Variants of a minibinder against Immunity protein 50

The starting design was an 84-residue helical minibinder that lay with its first and third helices against the strands and neighbouring loops of its target, Immunity protein 50. All structures and binding outcomes described here were computed, not measured.

Target sequence: MSASDWARLLDDPQSIQSLYDEEPDLSKCDLFHVLVDERRDSITLGFKTAQTPVRIKSEWEGKRYNSFTFYLVFSWVEQLAVQGWAAPAHKRVSIRRDPDEKLSVAITSEEASLLFRARSVVLSAARVGLVTSSV

Starting design: SLLRKLNHKAIKATMKMFDEAAEKAQDAMEAGDKKKAEEIIKELEDIMKAAKEVLDAAGDDLEIMLMYGILKDDFDDIAALARQ

In silico complex, binder last:
Amino acid sequence: MSASDWARLLDDPQSIQSLYDEEPDLSKCDLFHVLVDERRDSITLGFKTAQTPVRIKSEWEGKRYNSFTFYLVFSWVEQLAVQGWAAPAHKRVSIRRDPDEKLSVAITSEEASLLFRARSVVLSAARVGLVTSSV
Amino acid sequence: SLLRKLNHKAIKATMKMFDEAAEKAQDAMEAGDKKKAEEIIKELEDIMKAAKEVLDAAGDDLEIMLMYGILKDDFDDIAALARQ
């Protein structure tokens, strides 16, 4: 199952399904932020994509944009394993619900992996933006 | 709390200021006006300082940390482009 079938795994699938018919493929997004927060027992992943929403919020109307940025906040994290970490590497992202109803998350590249399990995931801080490009 | 609500309002206002300046920076770059683009980059730096002040005041508020993360990523992209 591709990473683009992740909306159904959110605590509130409408948080992304209200903006997209098909949610962005996480493996094609720029994963620009990984935050491991032991105090909150959470891992937060920041994604940016050129696949802009097909439906926008009223607060975004009139704004010039060419990108969409969002975070996935995973809570009650366990079994965190990190092997090799290189920030600029292309990464595959896989999220699946296991038989025990917990989530298994894998972020992998040729030389690195970040693996963990979590009880829940929510969408946070989503917004459209304008990525500056050369002329 | 009231303080949390004030910090959220402040970061959102800062993000709005950032977005407006970033649009102007894009316009200047598309027009080939490097001097104007450099002036707007300095404006963006000041906005980032204001955002950092909100972040520092917010303590460990995750949503403010994430909003600041978005601004920082956007700013770094703009700054990298300006160095070309």

Helix 3 of the binder set Leu62, Leu66 and Ile70 against the target's strands around Tyr71, and turned a cluster of aspartates toward target Lys48. Helix 1 offered acidic side chains to the target's Lys63, Arg64 and Arg127, and both helices reached the target loop around Thr132. Each candidate was made from the best design up to that point, the parent sequence, and compared with it.

The first candidate changed Leu62 to Phe and Asp73 to Lys, both in helix 3. The leucine had rested against target Arg40 and Val73, while the aspartate touched target Phe32, paired with Lys48 and lay near the like charge of Asp30. The candidate ranked far worse and could not be placed reliably on the target. A rigid ring may have fitted poorly in the leucine's space, but this pair alone could not show which edit was responsible.

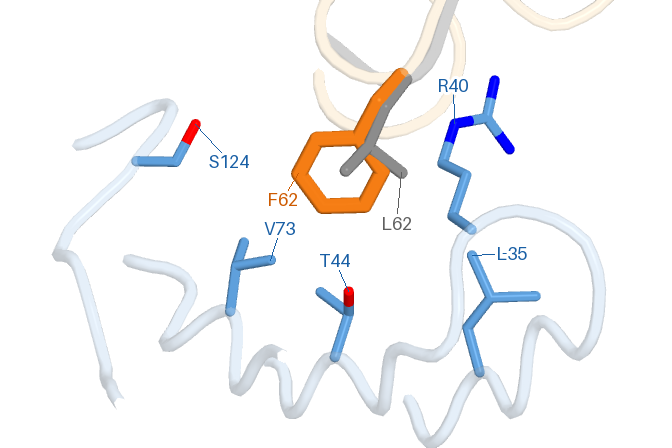
Leu62 to Phe, overlaid on the parent's pose, with the old side chain gray, the new one orange and target residues including Arg40, Thr44 and Val73 blue. Only one of the repeated predictions is pictured each time, with dashes for its possible hydrogen bonds; only those that persist from model to model count as bonds in the text.

Next came Glu30 to Tyr in helix 1 and Leu66 to Ala in helix 3. The glutamate had only grazed target Arg64, whereas the leucine sat against target Thr44, Tyr71 and Ala125. Predicted binding was much worse, with no dependable model of the complex. Alanine's methyl group would leave much of that patch uncovered, a plausible cause, although the tyrosine may have contributed.

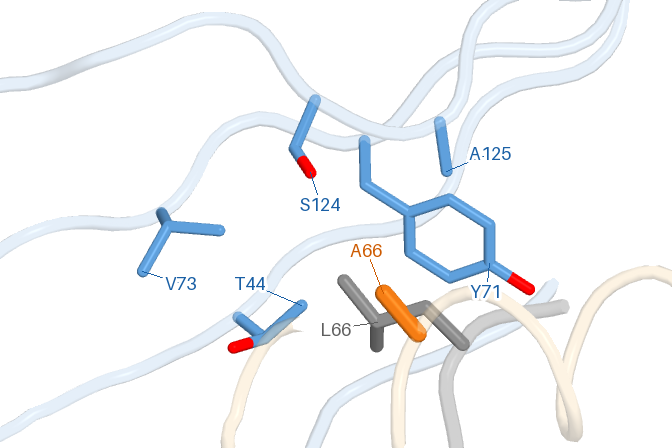
Leu66 to Ala, with target Thr44, Tyr71 and Ala125.

The third candidate combined Asp27 to Glu with Met29 to Gln in helix 1, where the aspartate formed a salt bridge with target Arg64 and the methionine touched target Thr132. It came out far behind in the prediction, and its placement was uncertain. Glutamate keeps the charge but carries it one carbon farther out, which may have upset the salt bridge. The old contacts offered no firmer explanation.

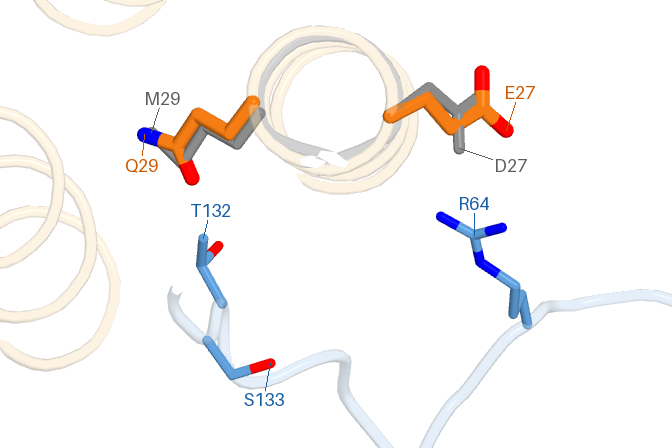
Asp27 to Glu and Met29 to Gln, overlaid on the parent's pose beside target Arg64 and Thr132.

Leu62 to Phe was then paired with Leu66 to Arg. Between them, these helix 3 leucines had covered target Arg40, Val73, Thr44, Tyr71 and Ala125. The pair was predicted to be strongly deleterious and gave no trustworthy interface. Arginine would bring a charge onto a largely uncharged patch, probably at a cost in lost hydration, and the phenylalanine remained under suspicion too.

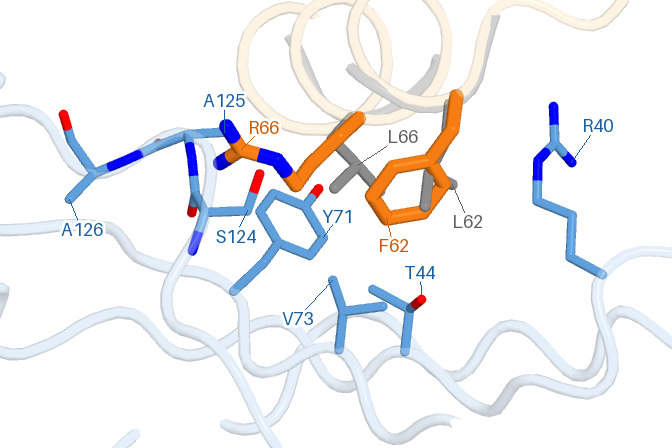
Leu62 to Phe and Leu66 to Arg, superposed on the parent's pose near target Arg40, Tyr71 and Val73.

The fifth candidate changed Glu23 to Phe and Met29 to Phe in helix 1. The glutamate had lain along target Arg64 and Leu130, and the methionine against target Thr132. This was a much poorer predicted binder, with no well-defined position on the target. The rings may have been hard to accommodate against the loops, and an acid beside an arginine was also lost.

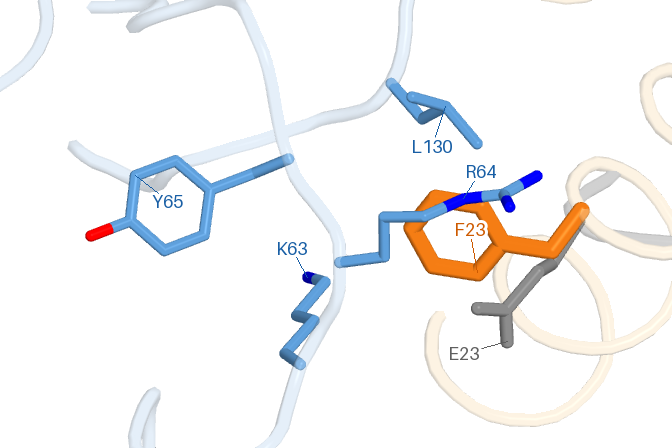
Glu23 to Phe, overlaid on the parent's pose with target Lys63, Arg64 and Leu130.

In the same helix, Ala25 to Tyr came with Met29 to Val. The alanine had made no consistent contact, while the methionine touched target Thr132. This candidate ranked better and became the parent sequence, carrying both edits forward. Tyr25 now leaned on the threonine, and the shorter Val29 made no steady contact. The ring may have given that target loop a broader surface to rest on, though neither edit was tested alone.

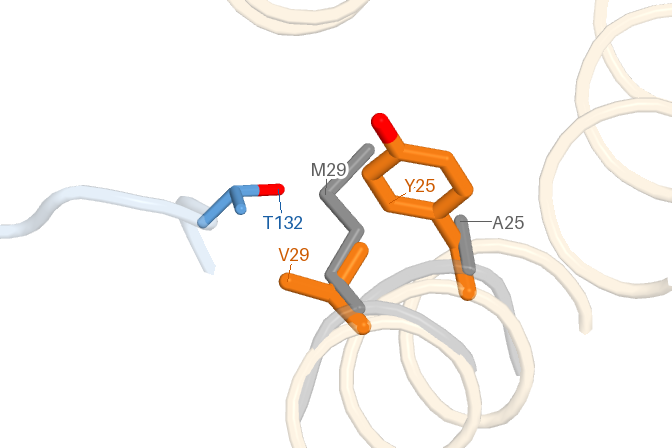
Ala25 to Tyr and Met29 to Val, with target Thr132.

The next edits were Glu23 to Asp in helix 1 and Gly69 to Ser in helix 3. The glutamate had contacted target Arg64, and the glycine had just brushed target Phe32 and Tyr71. The candidate was predicted to bind far worse, and no reliable arrangement emerged. The shorter acid might have fallen short of the arginine, or serine might have crowded the aromatic rings where glycine left room.

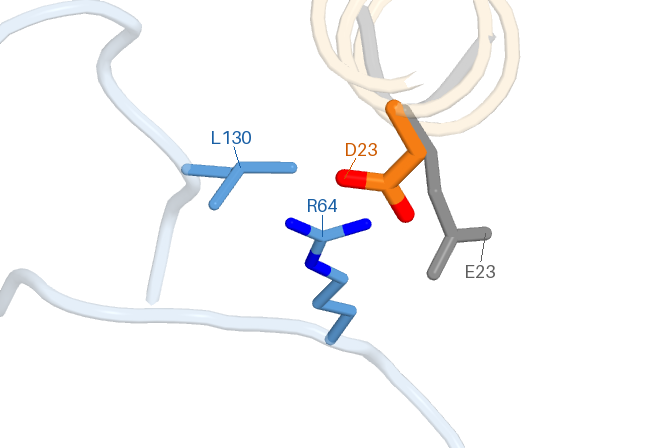
Glu23 to Asp, laid onto the parent's pose beside target Arg64 and Leu130.

Met15 to Tyr and Asp19 to Tyr followed, both in helix 1. The methionine had rested on target Arg127, and the aspartate had formed salt bridges with target Lys63 and Arg127. The prediction put this candidate far behind, without a convincing complex. Losing a carboxylate shared between those basic residues seemed the likeliest cause, although the added bulk could also have mattered.

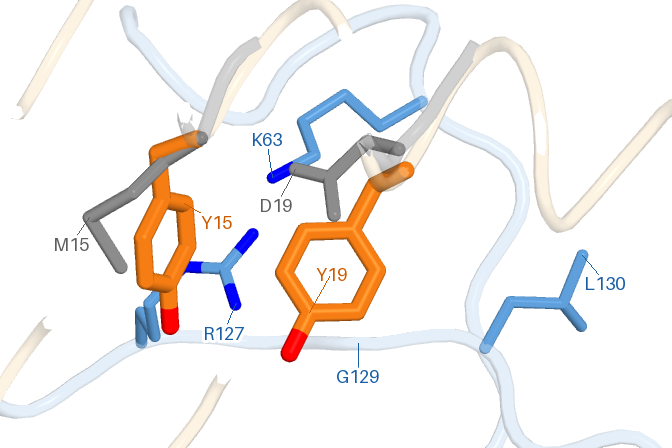
Met15 to Tyr and Asp19 to Tyr, overlaid on the parent's pose with target Lys63 and Arg127.

The ninth candidate changed Glu23 to Arg, next to target Arg64, and Asp74 to Asn, where helix 3 made a salt bridge with target Lys48. It ranked much worse, and its binding mode was unresolved. Both edits made the binder less negative opposite basic residues. Asparagine keeps roughly the shape of aspartate but cannot form the ion pair, which may have been costly.

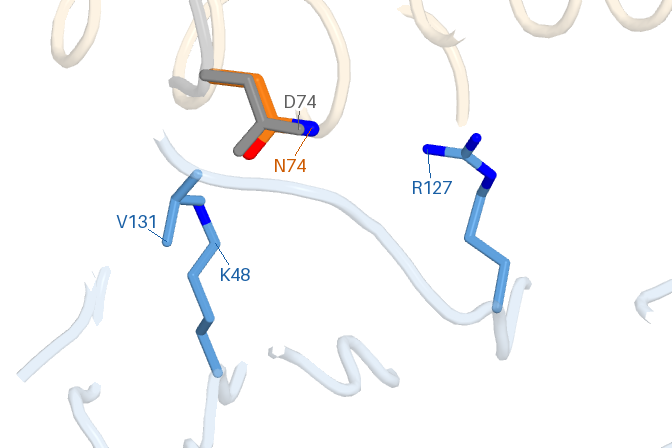
Asp74 to Asn, superposed on the parent's pose with target Lys48, Arg127 and Val131.

Then came Met15 to Glu in helix 1 and Leu81 to Phe near the end of helix 3. The methionine had lain against target Arg127, and the leucine against target Thr132 and Ser133. This was a far better predicted binder, and both edits entered the parent sequence. Phe81 kept the leucine's contacts and reached target Ser134, while Glu15 made only glancing contact with the arginine. Elsewhere, new hydrogen bonds joined binder Gln26 to the backbone of target Ser133, and binder Glu63 to target Ser124. Fuller coverage of the loop and a better charge match could each have helped, but their shares could not be separated.

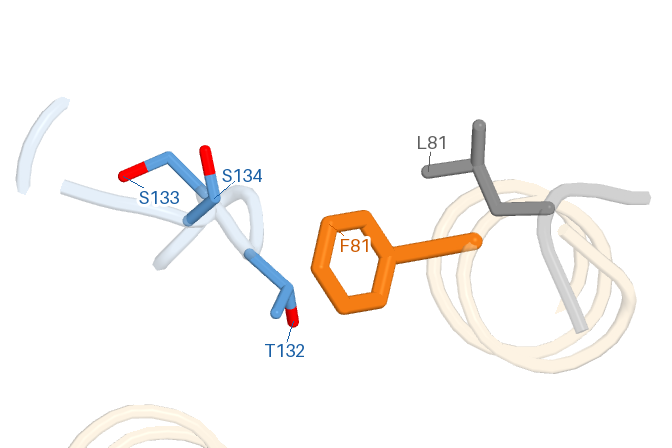
Leu81 to Phe, with target Thr132, Ser133 and Ser134.

The following candidate carried Phe18 to Pro and Glu30 to Asp in helix 1. The phenylalanine had no lasting target contact, and the glutamate by now formed a salt bridge with target Arg64. The edits were predicted to be severely deleterious, leaving the complex ill-defined. Proline lacks the amide hydrogen that a helix needs and probably disturbed the fold, while the shorter acid may also have strained the salt bridge.

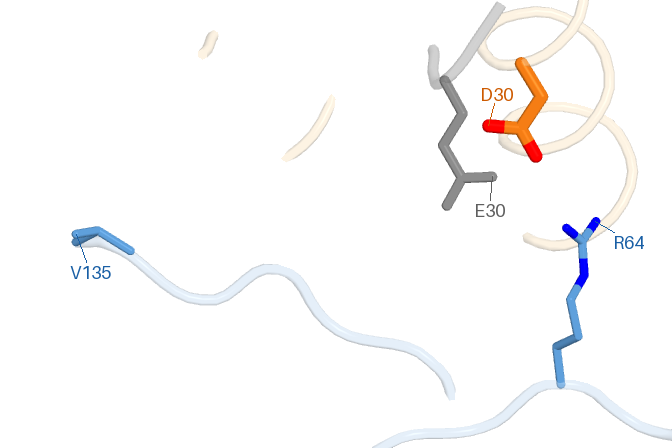
Glu30 to Asp, with target Arg64 and Val135.

Asp73 to Lys was next tried alone. In the parent sequence, this helix 3 aspartate touched target Phe32 and paired with target Lys48. The edit was predicted to be beneficial and was kept. Lys73 formed a salt bridge with target Asp30 while lying against target Phe32 and Lys48. Binder Glu23 gained contact with target Leu130, and binder Val29 with target Thr132. Binder Gln26 moved its hydrogen bond to that threonine, and the bond between binder Glu63 and target Ser124 was lost. Complementing the target's aspartate probably accounted for the gain. The result also pointed to Phe62 as the first candidate's problem, though the backgrounds differed.

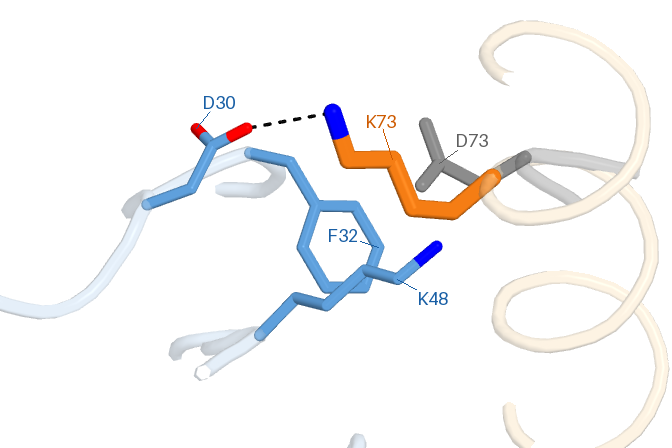
Asp73 to Lys, with target Asp30, Phe32 and Lys48.

Glu23 to Arg was also tried alone. The glutamate now lay against target Arg64 and Leu130 and hydrogen-bonded to that arginine's backbone. The candidate ranked about the same, and the parent sequence stood. Arg23 merely skimmed the leucine, so the glutamate's contacts appeared dispensable here. By inference, Asp74 to Asn became the stronger suspect in the ninth candidate.

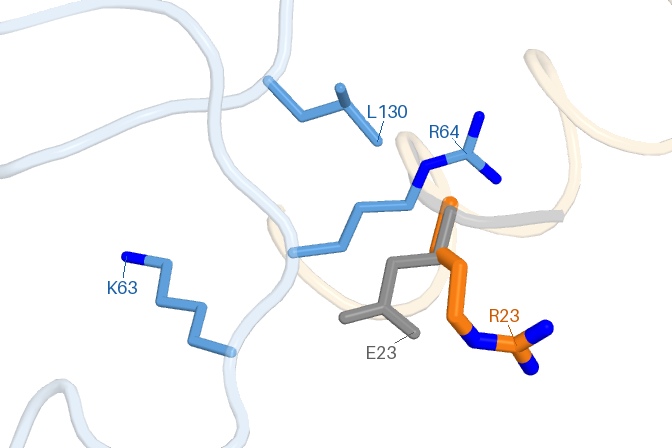
Glu23 to Arg, with target Lys63, Arg64 and Leu130.

Another candidate joined Glu15 to Ser with Asp74 to Arg. In this parent sequence the glutamate formed a salt bridge with target Arg127, and the aspartate paired with target Lys48 and touched target Val131. It was predicted to bind much worse and found no secure placement. Neither replacement could keep its salt bridge, and an arginine facing the lysine would probably be repelled.

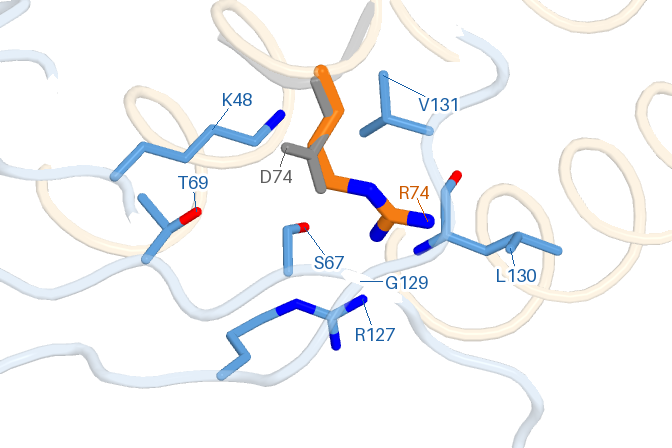
Asp74 to Arg, overlaid on the parent's pose near target Lys48, Arg127 and Val131.

Asp60 to Tyr, in the loop before helix 3, was combined with Leu62 to Gln. The aspartate had made a backbone hydrogen bond to target Arg40, and the leucine had rested on the same residue. The pair was predicted to be neutral and was not carried forward. Tyr60 lightly touched the arginine, and Gln62 made faint contacts with target Arg40, Ser42, Thr44 and Val73. This end of the interface seemed to tolerate looser contact, with a flexible glutamine perhaps fitting where phenylalanine could not.

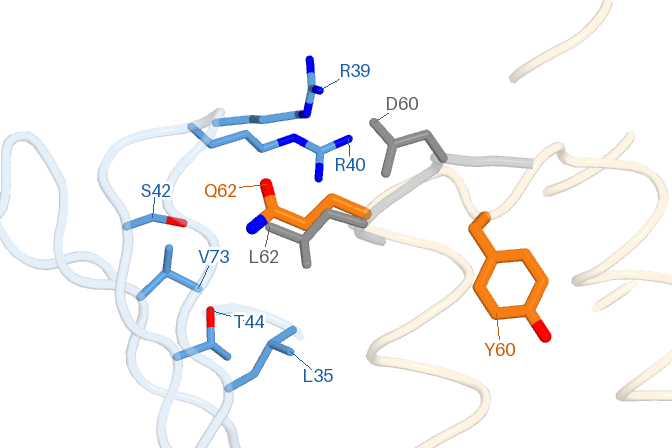
Asp60 to Tyr and Leu62 to Gln, with target Arg40, Ser42, Thr44 and Val73.

Val29 to Gln in helix 1 was paired with Phe81 to Asn in helix 3. Both old residues had touched target Thr132, and the phenylalanine also met target Ser133. The candidate came out about level in the prediction, so the parent sequence was retained. Both new residues contacted the threonine, and Asn81 hydrogen-bonded to its backbone, while binder Leu66 and Ile70 lost touch with target Ala125 and Ala126, respectively. The hydrogen bond may have offset the loss of the ring. Tolerance of Gln29 here also suggested that Asp27 to Glu had troubled the third candidate.

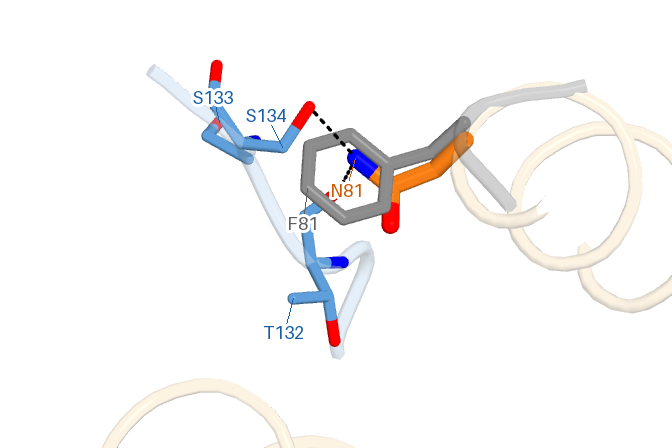
Phe81 to Asn, with target Thr132, Ser133 and Ser134.

The best design overall was the twelfth candidate, which carried Met15 to Glu, Ala25 to Tyr, Met29 to Val, Asp73 to Lys and Leu81 to Phe. It ranked far better than the starting design, and its interface was predicted with confidence.

Final design: SLLRKLNHKAIKATEKMFDEAAEKYQDAVEAGDKKKAEEIIKELEDIMKAAKEVLDAAGDDLEIMLMYGILKKDFDDIAAFARQ

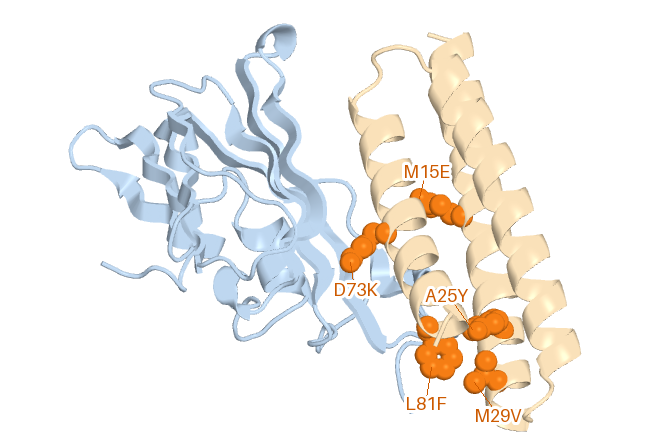
The whole final complex, with the target pale blue, the binder pale orange and the side chains that differ from the start as orange spheres.

The predictions favored a binder with aliphatic side chains at positions 66 and 70, lying on the target's strands around Tyr71 and flanked by matched charges. That meant acids at binder positions 15 and 19 for target Arg127 and Lys63, at 27 and 30 for target Arg64, and at 74 and 77 for target Lys48, but a lysine at 73 for target Asp30. That lysine was the only gain traced to a single edit, and positions 70 and 77 were never varied. The target's Thr132 loop was well served by binder Tyr25, Gln26 and Phe81, although an asparagine at 81 did about as well alongside Gln29.

The predictions disfavored candidates that shrank or charged binder Leu66, removed the acid at 19 or 74, put phenylalanine at 62 or introduced proline into helix 1. Even swaps between aspartate and glutamate at 23, 27 and 30 appeared only in much poorer candidates. All of these cautions rested on paired edits, so each remains an inference.